# Mutating a nanobody against a DUF4160 domain protein

The surface covered by the binder consisted mainly of one helix face, carrying both charged and hydrophobic side chains, together with a neighbouring strand and loop. The target was a DUF4160 domain-containing protein from Bacteroidaceae, and the binder was a 114-residue nanobody. All structures and effects on binding reported here came from computation, and none was measured.

Target sequence: MPTVLDLFGLKFIIFTADRQPPHCHVKSSNGAAKFIIKDKVECVESTLKPKEQKLAEYVLEENLENIREAWKRIHGEF

Starting nanobody: QVQLVETGGGLVQPGGSLRLSCTASGFTIENRIVTWYRQAPGKQRELVAVILDDSDYTNYTDSVRGRFTISRDNTKNMVYLQMNSLKPEDTAVYYCNVEGVESWGQGTQVTVSS

Here is the predicted structure of the unmutated complex.
Amino acid sequence: MPTVLDLFGLKFIIFTADRQPPHCHVKSSNGAAKFIIKDKVECVESTLKPKEQKLAEYVLEENLENIREAWKRIHGEF
Amino acid sequence: QVQLVETGGGLVQPGGSLRLSCTASGFTIENRIVTWYRQAPGKQRELVAVILDDSDYTNYTDSVRGRFTISRDNTKNMVYLQMNSLKPEDTAVYYCNVEGVESWGQGTQVTVSS
Repeated sequence: MPTVLDLFGLKFIIFTADRQPPHCHVKSSNGAAKFIIKDKVECVESTLKPKEQKLAEYVLEENLENIREAWKRIHGEF
Repeated sequence: QVQLVETGGGLVQPGGSLRLSCTASGFTIENRIVTWYRQAPGKQRELVAVILDDSDYTNYTDSVRGRFTISRDNTKNMVYLQMNSLKPEDTAVYYCNVEGVESWGQGTQVTVSS
């Protein structure tokens, strides 16, 4: 279960067992969320507090190329 | 026309303090997320602190939490980074970045050395 980023009290995780479409899980002490990774990110489900979710989306968008590379590295293709 | 200018860096002893400023011109920072980054020689630029749009919500990387404080003044179009209890590991060029703005300033050098 590789953590791709650990910033601002949020852990950004790509699971080895995950299937298409490409997505990233974000966990905090208060909740979790799942984001589909496209040209932009799309929140599928979230129990993060509203400001945590806004921060998670911002961090994902700022690191999108790195997240795509991590998905490719873990799953073989994007 | 679009410009970000970082100031306030300098040479300081371990345990010292500095206050960085980021002045934006050609656009307004109101309703935009503002982030401080830093880049040490030979390393990738890293996120340090963030302040969300129109809110007092701030957050920090673990290495600076409790020591650094980000704040903003929308009426002056400025963002600040108060850095206390500075360590040699904080030595870097510090940059501000504004959501939706691709321009970067030259940054301001912070050097923490005895």

Residues were numbered sequentially along each chain, without an antibody numbering scheme. In the starting model, the binder's CDR1 met target Tyr58 through packing by Ile33 and a hydrogen bond from Thr35. In CDR2, Leu52 lay against target Lys51 and Lys54, Asp53 formed a salt bridge with Lys54, and Tyr57 rested on Lys51 and Leu55. Binder Leu47, Val50 and Asn59 gathered around target Phe8.

Each trial was compared with the parent sequence, meaning the best design up to that point. All mutations were in the binder.

## Trial 1

For binding to the target, p.Thr28Ser/p.Thr58Arg/p.Gly100Arg/p.Val101Arg was predicted to be neutral. These positions, spread over all three CDRs, had no stable contact with the target before or after mutation. The three added positive charges apparently found no partner, and the parent sequence stayed unchanged.

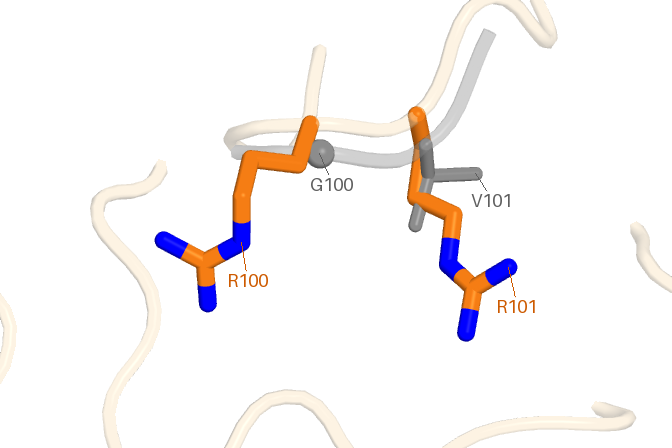
Binder p.Gly100Arg/p.Val101Arg, with old side chains gray and new ones orange; target residues, blue in these close-ups, are too distant to appear here. Each close-up shows one of several predicted models, with close polar atoms joined by dashes; the text follows the consensus of the predictions, so the two can differ.

## Trial 2

Model output for p.Leu52Phe indicated impaired binding. In CDR2, leucine had packed against target Lys51 and Lys54, whose long carbon stems can serve as a hydrophobic surface. The variant could not be placed reliably on the target, so the fate of those contacts was unknown. A rigid, purely nonpolar ring may have fitted poorly in these surroundings.

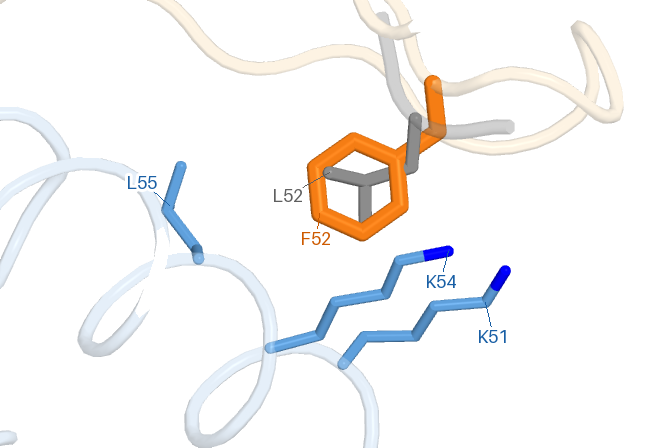
Binder p.Leu52Phe beside target Lys51, Lys54 and Leu55.

## Trial 3

The mutant p.Ile33Leu/p.Thr35Pro/p.Ser55Phe/p.Asn97Asp was classified as reducing predicted affinity, and no dependable complex emerged. Proline removed the binder hydroxyl at position 35 and could have distorted the backbone next to target Tyr58. Aspartate put a negative charge where CDR3 had grazed target Glu62. Either was a plausible liability, but the four mutations could not be separated.

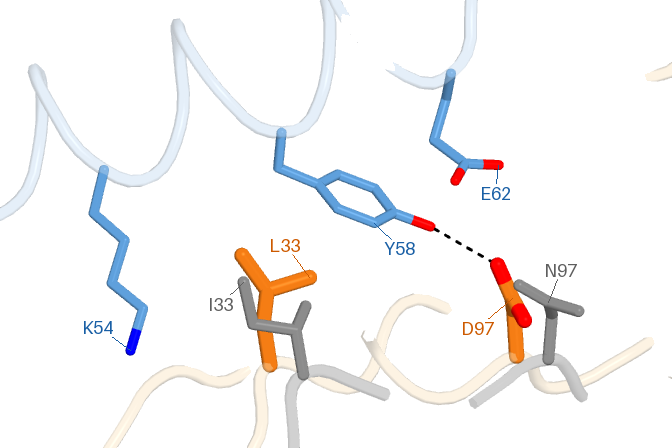
Binder p.Ile33Leu/p.Asn97Asp with target Lys54, Tyr58 and Glu62.

## Trial 4

Basically, p.Thr28Ser left predicted binding where it was. Neither threonine nor serine at this CDR1 position engaged the target consistently, so losing a methyl group had little to disturb. The mutation was not kept.

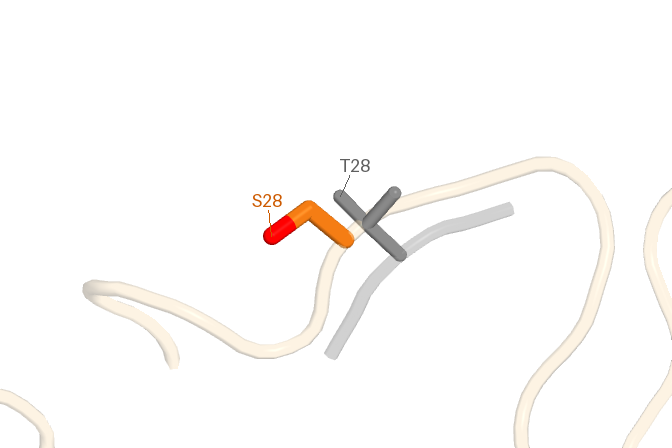
Binder p.Thr28Ser, with no target residue near enough to draw.

## Trial 5

The computed effect of p.Asn97Thr on binding was neutral. Asparagine in CDR3 had only brushed target Tyr58 and Glu62, and threonine brushed Tyr58 alone. One small polar residue seemed about as useful as the other, and the parent sequence kept asparagine.

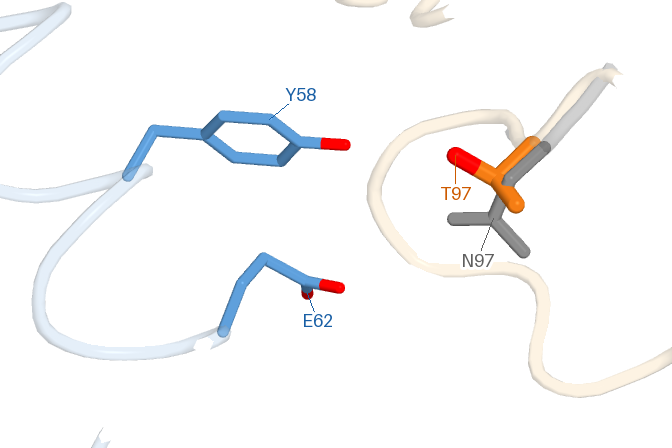
Binder p.Asn97Thr near target Tyr58 and Glu62.

## Trial 6

For p.Tyr57Phe, the model returned impaired binding. The CDR2 tyrosine had lain on target Lys51 and Leu55, whereas the variant had no trustworthy placement. Only a hydroxyl was removed, which hinted that polarity mattered beside the lysine. No hydrogen bond had been seen from that hydroxyl, however, so the contacts did not explain the loss.

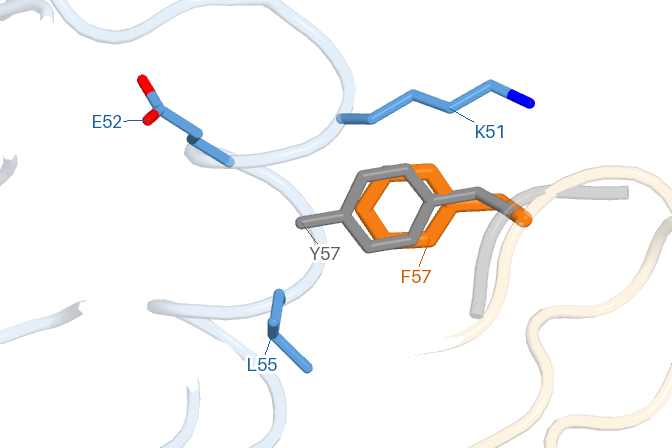
Binder p.Tyr57Phe with target Lys51, Glu52 and Leu55.

## Trial 7

The p.Glu99Leu mutant fell in the affinity-reducing class by prediction. The CDR3 glutamate had made only glancing contact with target Tyr58, and the leucine variant gave no convincing pose. So slight a contact hardly accounted for the result, although a nonpolar residue may have been ill suited to the charged edge of the helix.

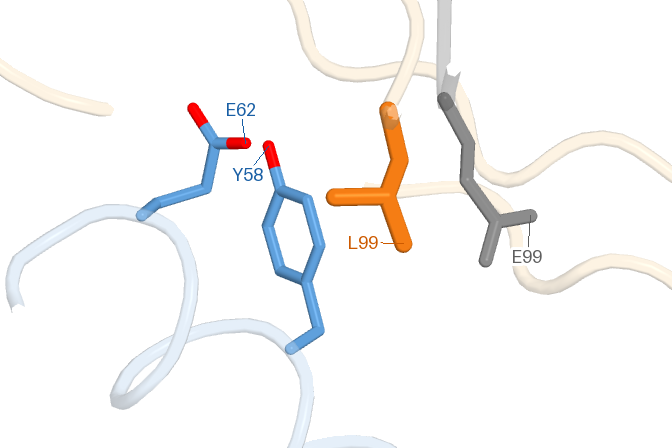
Binder p.Glu99Leu near target Tyr58 and Glu62.

## Trial 8

In essence, p.Ile33Phe/p.Thr35Ile/p.Asp53Gln/p.Asn97Met moved modelled binding neither up nor down. Binder Phe33 and Met97 packed on target Tyr58, while Ile35 gave up threonine's hydrogen bond and packed on target Phe8 and Tyr58. Binder Gln53 lost the salt bridge to target Lys54 and scarcely reached it.

Elsewhere, new salt bridges joined binder Arg45 to target Glu62 and binder Glu99 to target Lys54, but binder Tyr57 and Asn59 came away from target Leu55. Gains and losses appeared to cancel, and the parent sequence was retained.

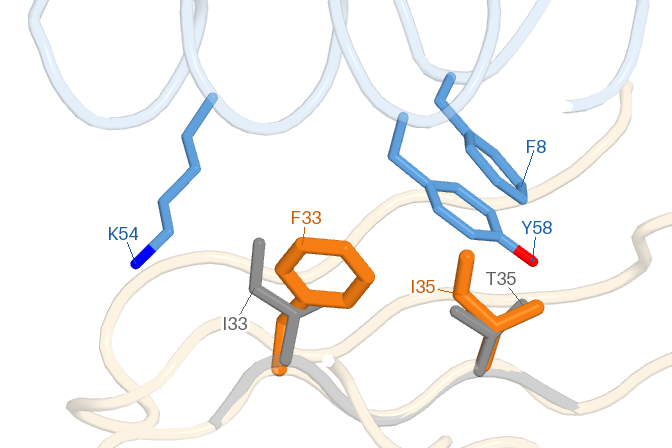
Binder p.Ile33Phe/p.Thr35Ile with target Phe8, Lys54 and Tyr58, the old binder overlaid on the new pose.

## Trial 9

For target binding, p.Ile33Val/p.Leu52Val/p.Ser55Phe/p.Tyr57Asp was predicted to be detrimental. Three binder side chains that had covered target Lys51, Lys54, Leu55 and Tyr58 became smaller together, while position 55, previously without a steady contact, became bulky. Thinner packing may have been responsible, but the complex was too uncertain to show it or to implicate one mutation.

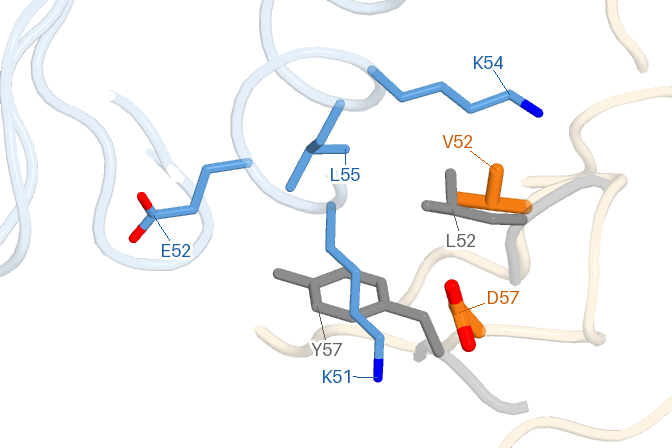
Binder p.Tyr57Asp/p.Leu52Val with target Lys51, Glu52, Lys54 and Leu55.

## Trial 10

Modelling p.Asp53Asn gave essentially unaltered binding. The salt bridge from this CDR2 position to target Lys54 became a hydrogen bond. A neutral partner of similar shape thus seemed to serve the lysine about as well as a charged one. Aspartate remained in the parent sequence.

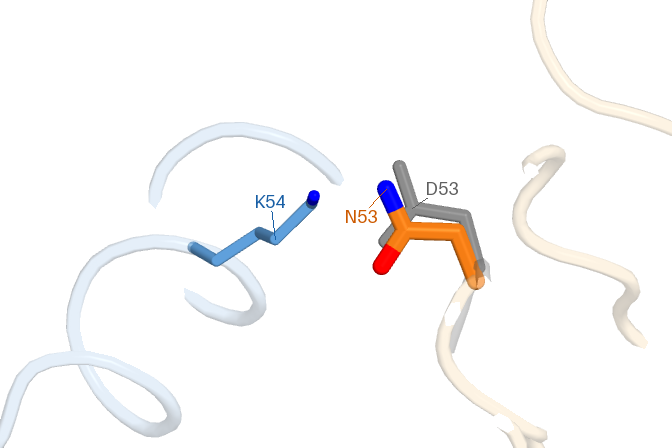
Binder p.Asp53Asn facing target Lys54.

## Trial 11

The mutant p.Glu99Arg was classed as enhancing predicted affinity. Where glutamate had merely skimmed target Tyr58, arginine packed against the ring and formed a salt bridge with target Glu61. Binder Thr35 also gained packing on Tyr58. Arginine probably suited the site because its long stem could lie along the aromatic ring while its positive tip reached an acidic neighbour. This variant became the parent sequence.

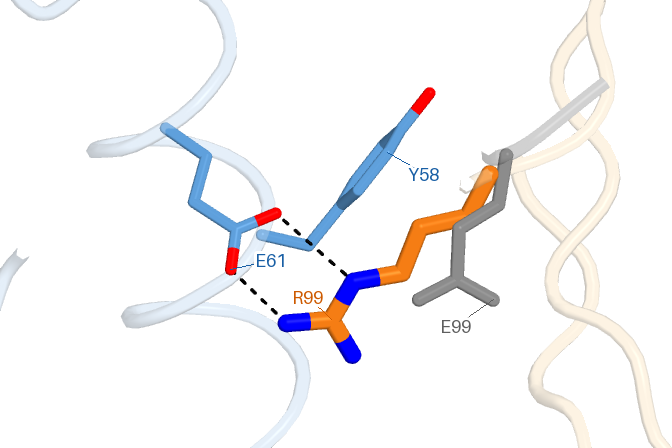
Binder p.Glu99Arg with target Tyr58 and Glu61.

## Trial 12

Basically, p.Ser55Gly had no appreciable effect on expected binding. Neither residue held a lasting target contact from this CDR2 position, and any extra flexibility from glycine brought no evident benefit. Serine was kept.

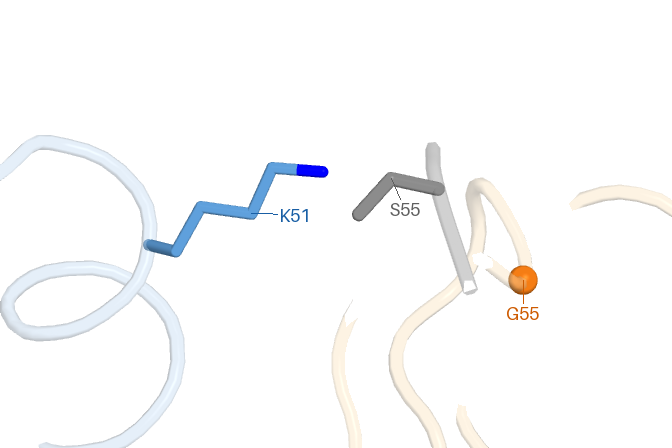
Binder p.Ser55Gly near target Lys51.

## Trial 13

The predicted effect of p.Leu52Trp on binding was strongly detrimental. Leucine packed on target Lys51 in the parent sequence, but with tryptophan the binder's position could not be established. As with phenylalanine, this particular ring may have been hard to accommodate among the surrounding residues, although no clash could be demonstrated.

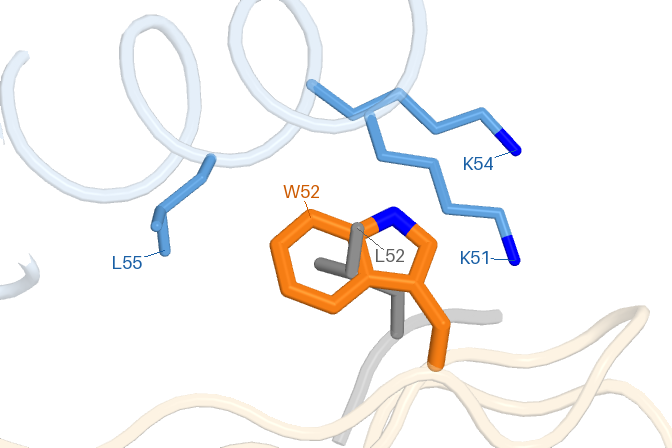
Binder p.Leu52Trp beside target Lys51, Lys54 and Leu55.

## Trial 14

Model output for p.Arg99Met showed severely impaired binding, with no reliable pose. Arginine had supplied both packing on target Tyr58 and a salt bridge to target Glu61. Methionine offered a long, flexible side chain without the charge. Together with the leucine result, this suggested that hydrophobic packing alone was insufficient at binder position 99.

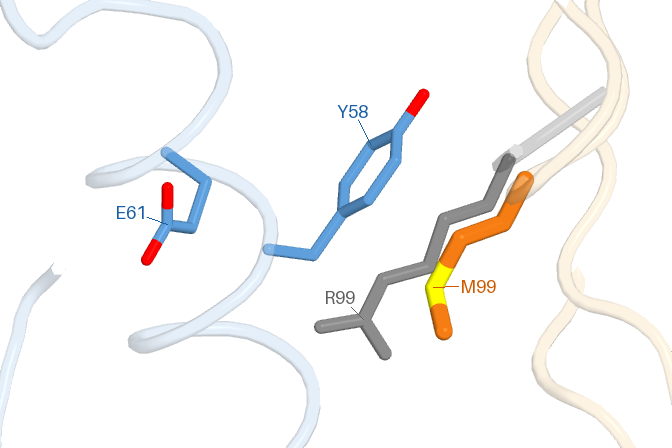
Binder p.Arg99Met with target Tyr58 and Glu61.

## Trial 15

The p.Asp53Tyr mutant was classified as sharply reducing computed affinity. Aspartate had packed on target Lys54 and paired with its charge, while the tyrosine variant yielded no credible complex. Since asparagine had been tolerated earlier, the bulk of the ring was a likelier cause than the missing charge.

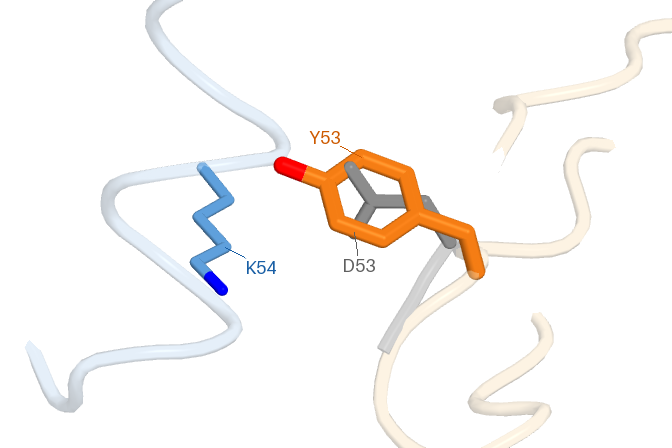
Binder p.Asp53Tyr facing target Lys54.

## Trial 16

Overall, p.Ile33Leu/p.Leu52Tyr/p.Tyr57Asp/p.Asn97His pushed predicted binding far upward, and the variant became the parent sequence. Binder Leu33 preserved packing on target Lys54 and Tyr58. Binder Tyr52 covered both target Lys51 and Lys54, where the preceding parent's leucine had reached only Lys51. Binder Asp57 gave up contact with target Leu55 but added a salt bridge to Lys51. In CDR3, His97 replaced marginal contacts with packing and hydrogen bonds to both target Tyr58 and Glu62.

The framework also adjusted. Binder Tyr37 switched its hydrogen bond from target Glu62 to Tyr58, and both it and Leu47 packed on that ring. Meanwhile, binder Val50 left target Leu55, and binder Asn59 lost its hydrogen bond to the backbone of target Phe8.

No single mutation could be credited. Leu33 and Asp57 had each appeared in an unfavourable combination, and other aromatic residues had fared poorly at position 52. Tyrosine's hydroxyl, or the smaller neighbour at position 57, might have made a ring acceptable here.

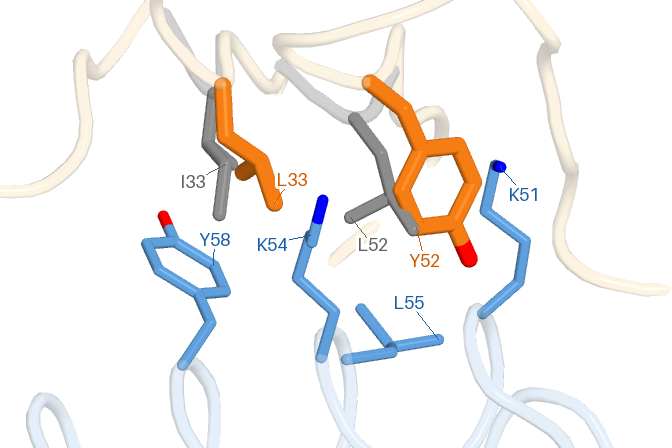
Binder p.Leu52Tyr/p.Ile33Leu with target Lys51, Lys54, Leu55 and Tyr58.

## Trial 17

For binding to the target, p.Tyr52Leu/p.Asp57Tyr/p.Arg99Lys/p.Val101Ile was computed to be highly detrimental. The two CDR2 reversions removed packing on target Lys54 and the salt bridge to target Lys51. Binder Lys99 still lay on target Tyr58 but made neither of the salt bridges that arginine had in the parent sequence, to target Glu57 and Glu61. Position 101 stayed out of steady contact.

Binder Val50 and Asn59 recovered their earlier contacts, but Leu33 slipped off target Lys54, and Tyr37 and Leu47 stopped packing on target Tyr58. The lost charge pairs probably contributed, although their shares could not be resolved.

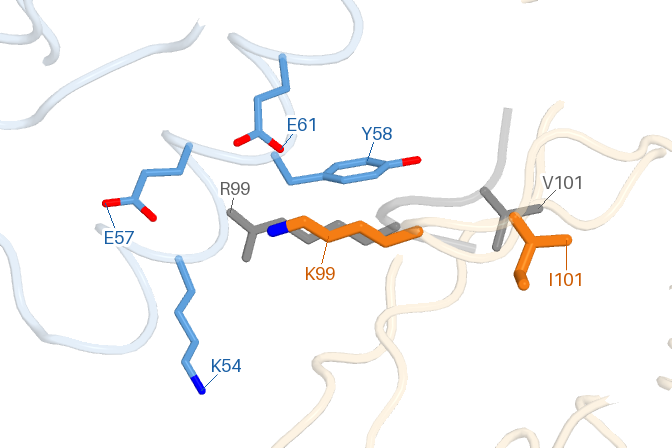
Binder p.Arg99Lys/p.Val101Ile with target Lys54, Glu57, Tyr58 and Glu61.

## Trial 18

With p.Leu33Ile/p.Tyr52Arg/p.Ser55Asn/p.Asn59Ala, the model gave greatly impaired binding and no well-defined complex. All four binder positions had been in contact: Leu33 with target Lys54 and Tyr58, Tyr52 with both lysines, Ser55 through a hydrogen bond to Lys51, and Asn59 with Phe8. Arginine beside two target lysines could have caused repulsion, and alanine offered less surface for packing, but neither effect was isolated.

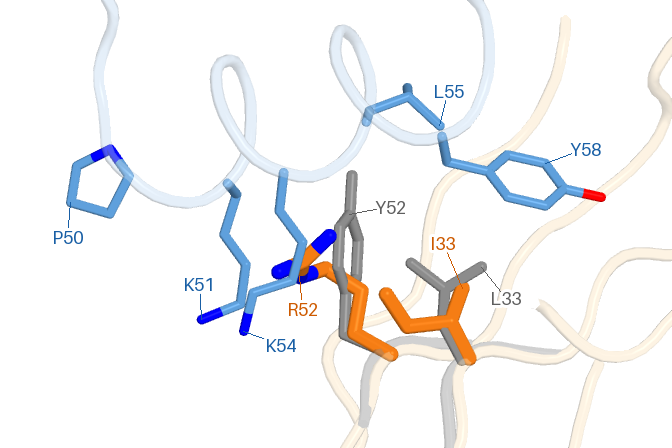
Binder p.Tyr52Arg/p.Leu33Ile with target Pro50, Lys51, Lys54, Leu55 and Tyr58, the variant overlaid on the earlier design's pose.

## The resulting design

The best design came from trial 16 and carried p.Ile33Leu/p.Leu52Tyr/p.Tyr57Asp/p.Asn97His/p.Glu99Arg relative to the start. Its predicted binding was far better than that of the starting nanobody, although the modelled interface was only moderately confident.

Final nanobody: QVQLVETGGGLVQPGGSLRLSCTASGFTIENRLVTWYRQAPGKQRELVAVIYDDSDDTNYTDSVRGRFTISRDNTKNMVYLQMNSLKPEDTAVYYCHVRGVESWGQGTQVTVSS

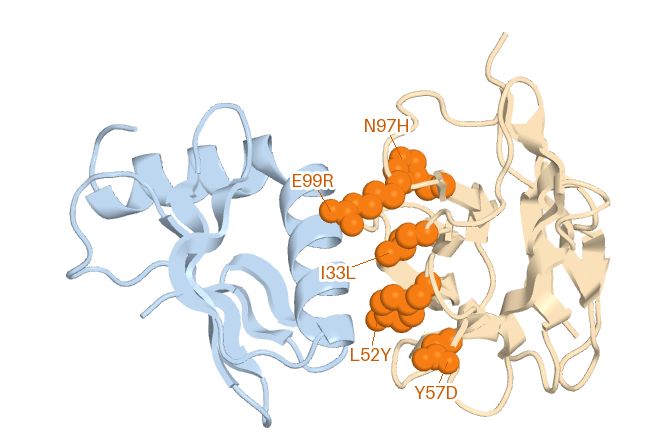
The whole final complex, with the target pale blue, the binder pale orange and side chains that differ from the start shown as orange spheres.

## What the predictions favoured

The predictions favoured a binder that surrounded target Tyr58 and matched the opposite charges on either side of it. Binder Leu33, Thr35, Tyr37, Leu47, His97 and Arg99 all packed on that ring, with Thr35, Tyr37 and His97 adding hydrogen bonds. Target Phe8 provided a second hydrophobic anchor, covered by binder Leu47, Val50, Asn59 and Thr61.

Facing target Lys51 and Lys54, the preferred CDR2 combined packing from Tyr52 with acidic or small polar residues: Asp53, Asp54, Ser55 and Asp57. Asparagine was an acceptable substitute at position 53. Facing target Glu57, Glu61 and Glu62, the preferred CDR3 offered arginine at position 99, the clearest gain from a single mutation, and histidine at position 97. His97, Leu33, Tyr52 and Asp57 were supported only as a set.

In the backgrounds tested, the predictions disfavoured leucine or methionine at binder position 99, phenylalanine or tryptophan at 52, tyrosine at 53 and phenylalanine at 57. Positive charge added away from the interface brought no benefit, and the favoured charges were those placed within reach of an opposite charge on the target.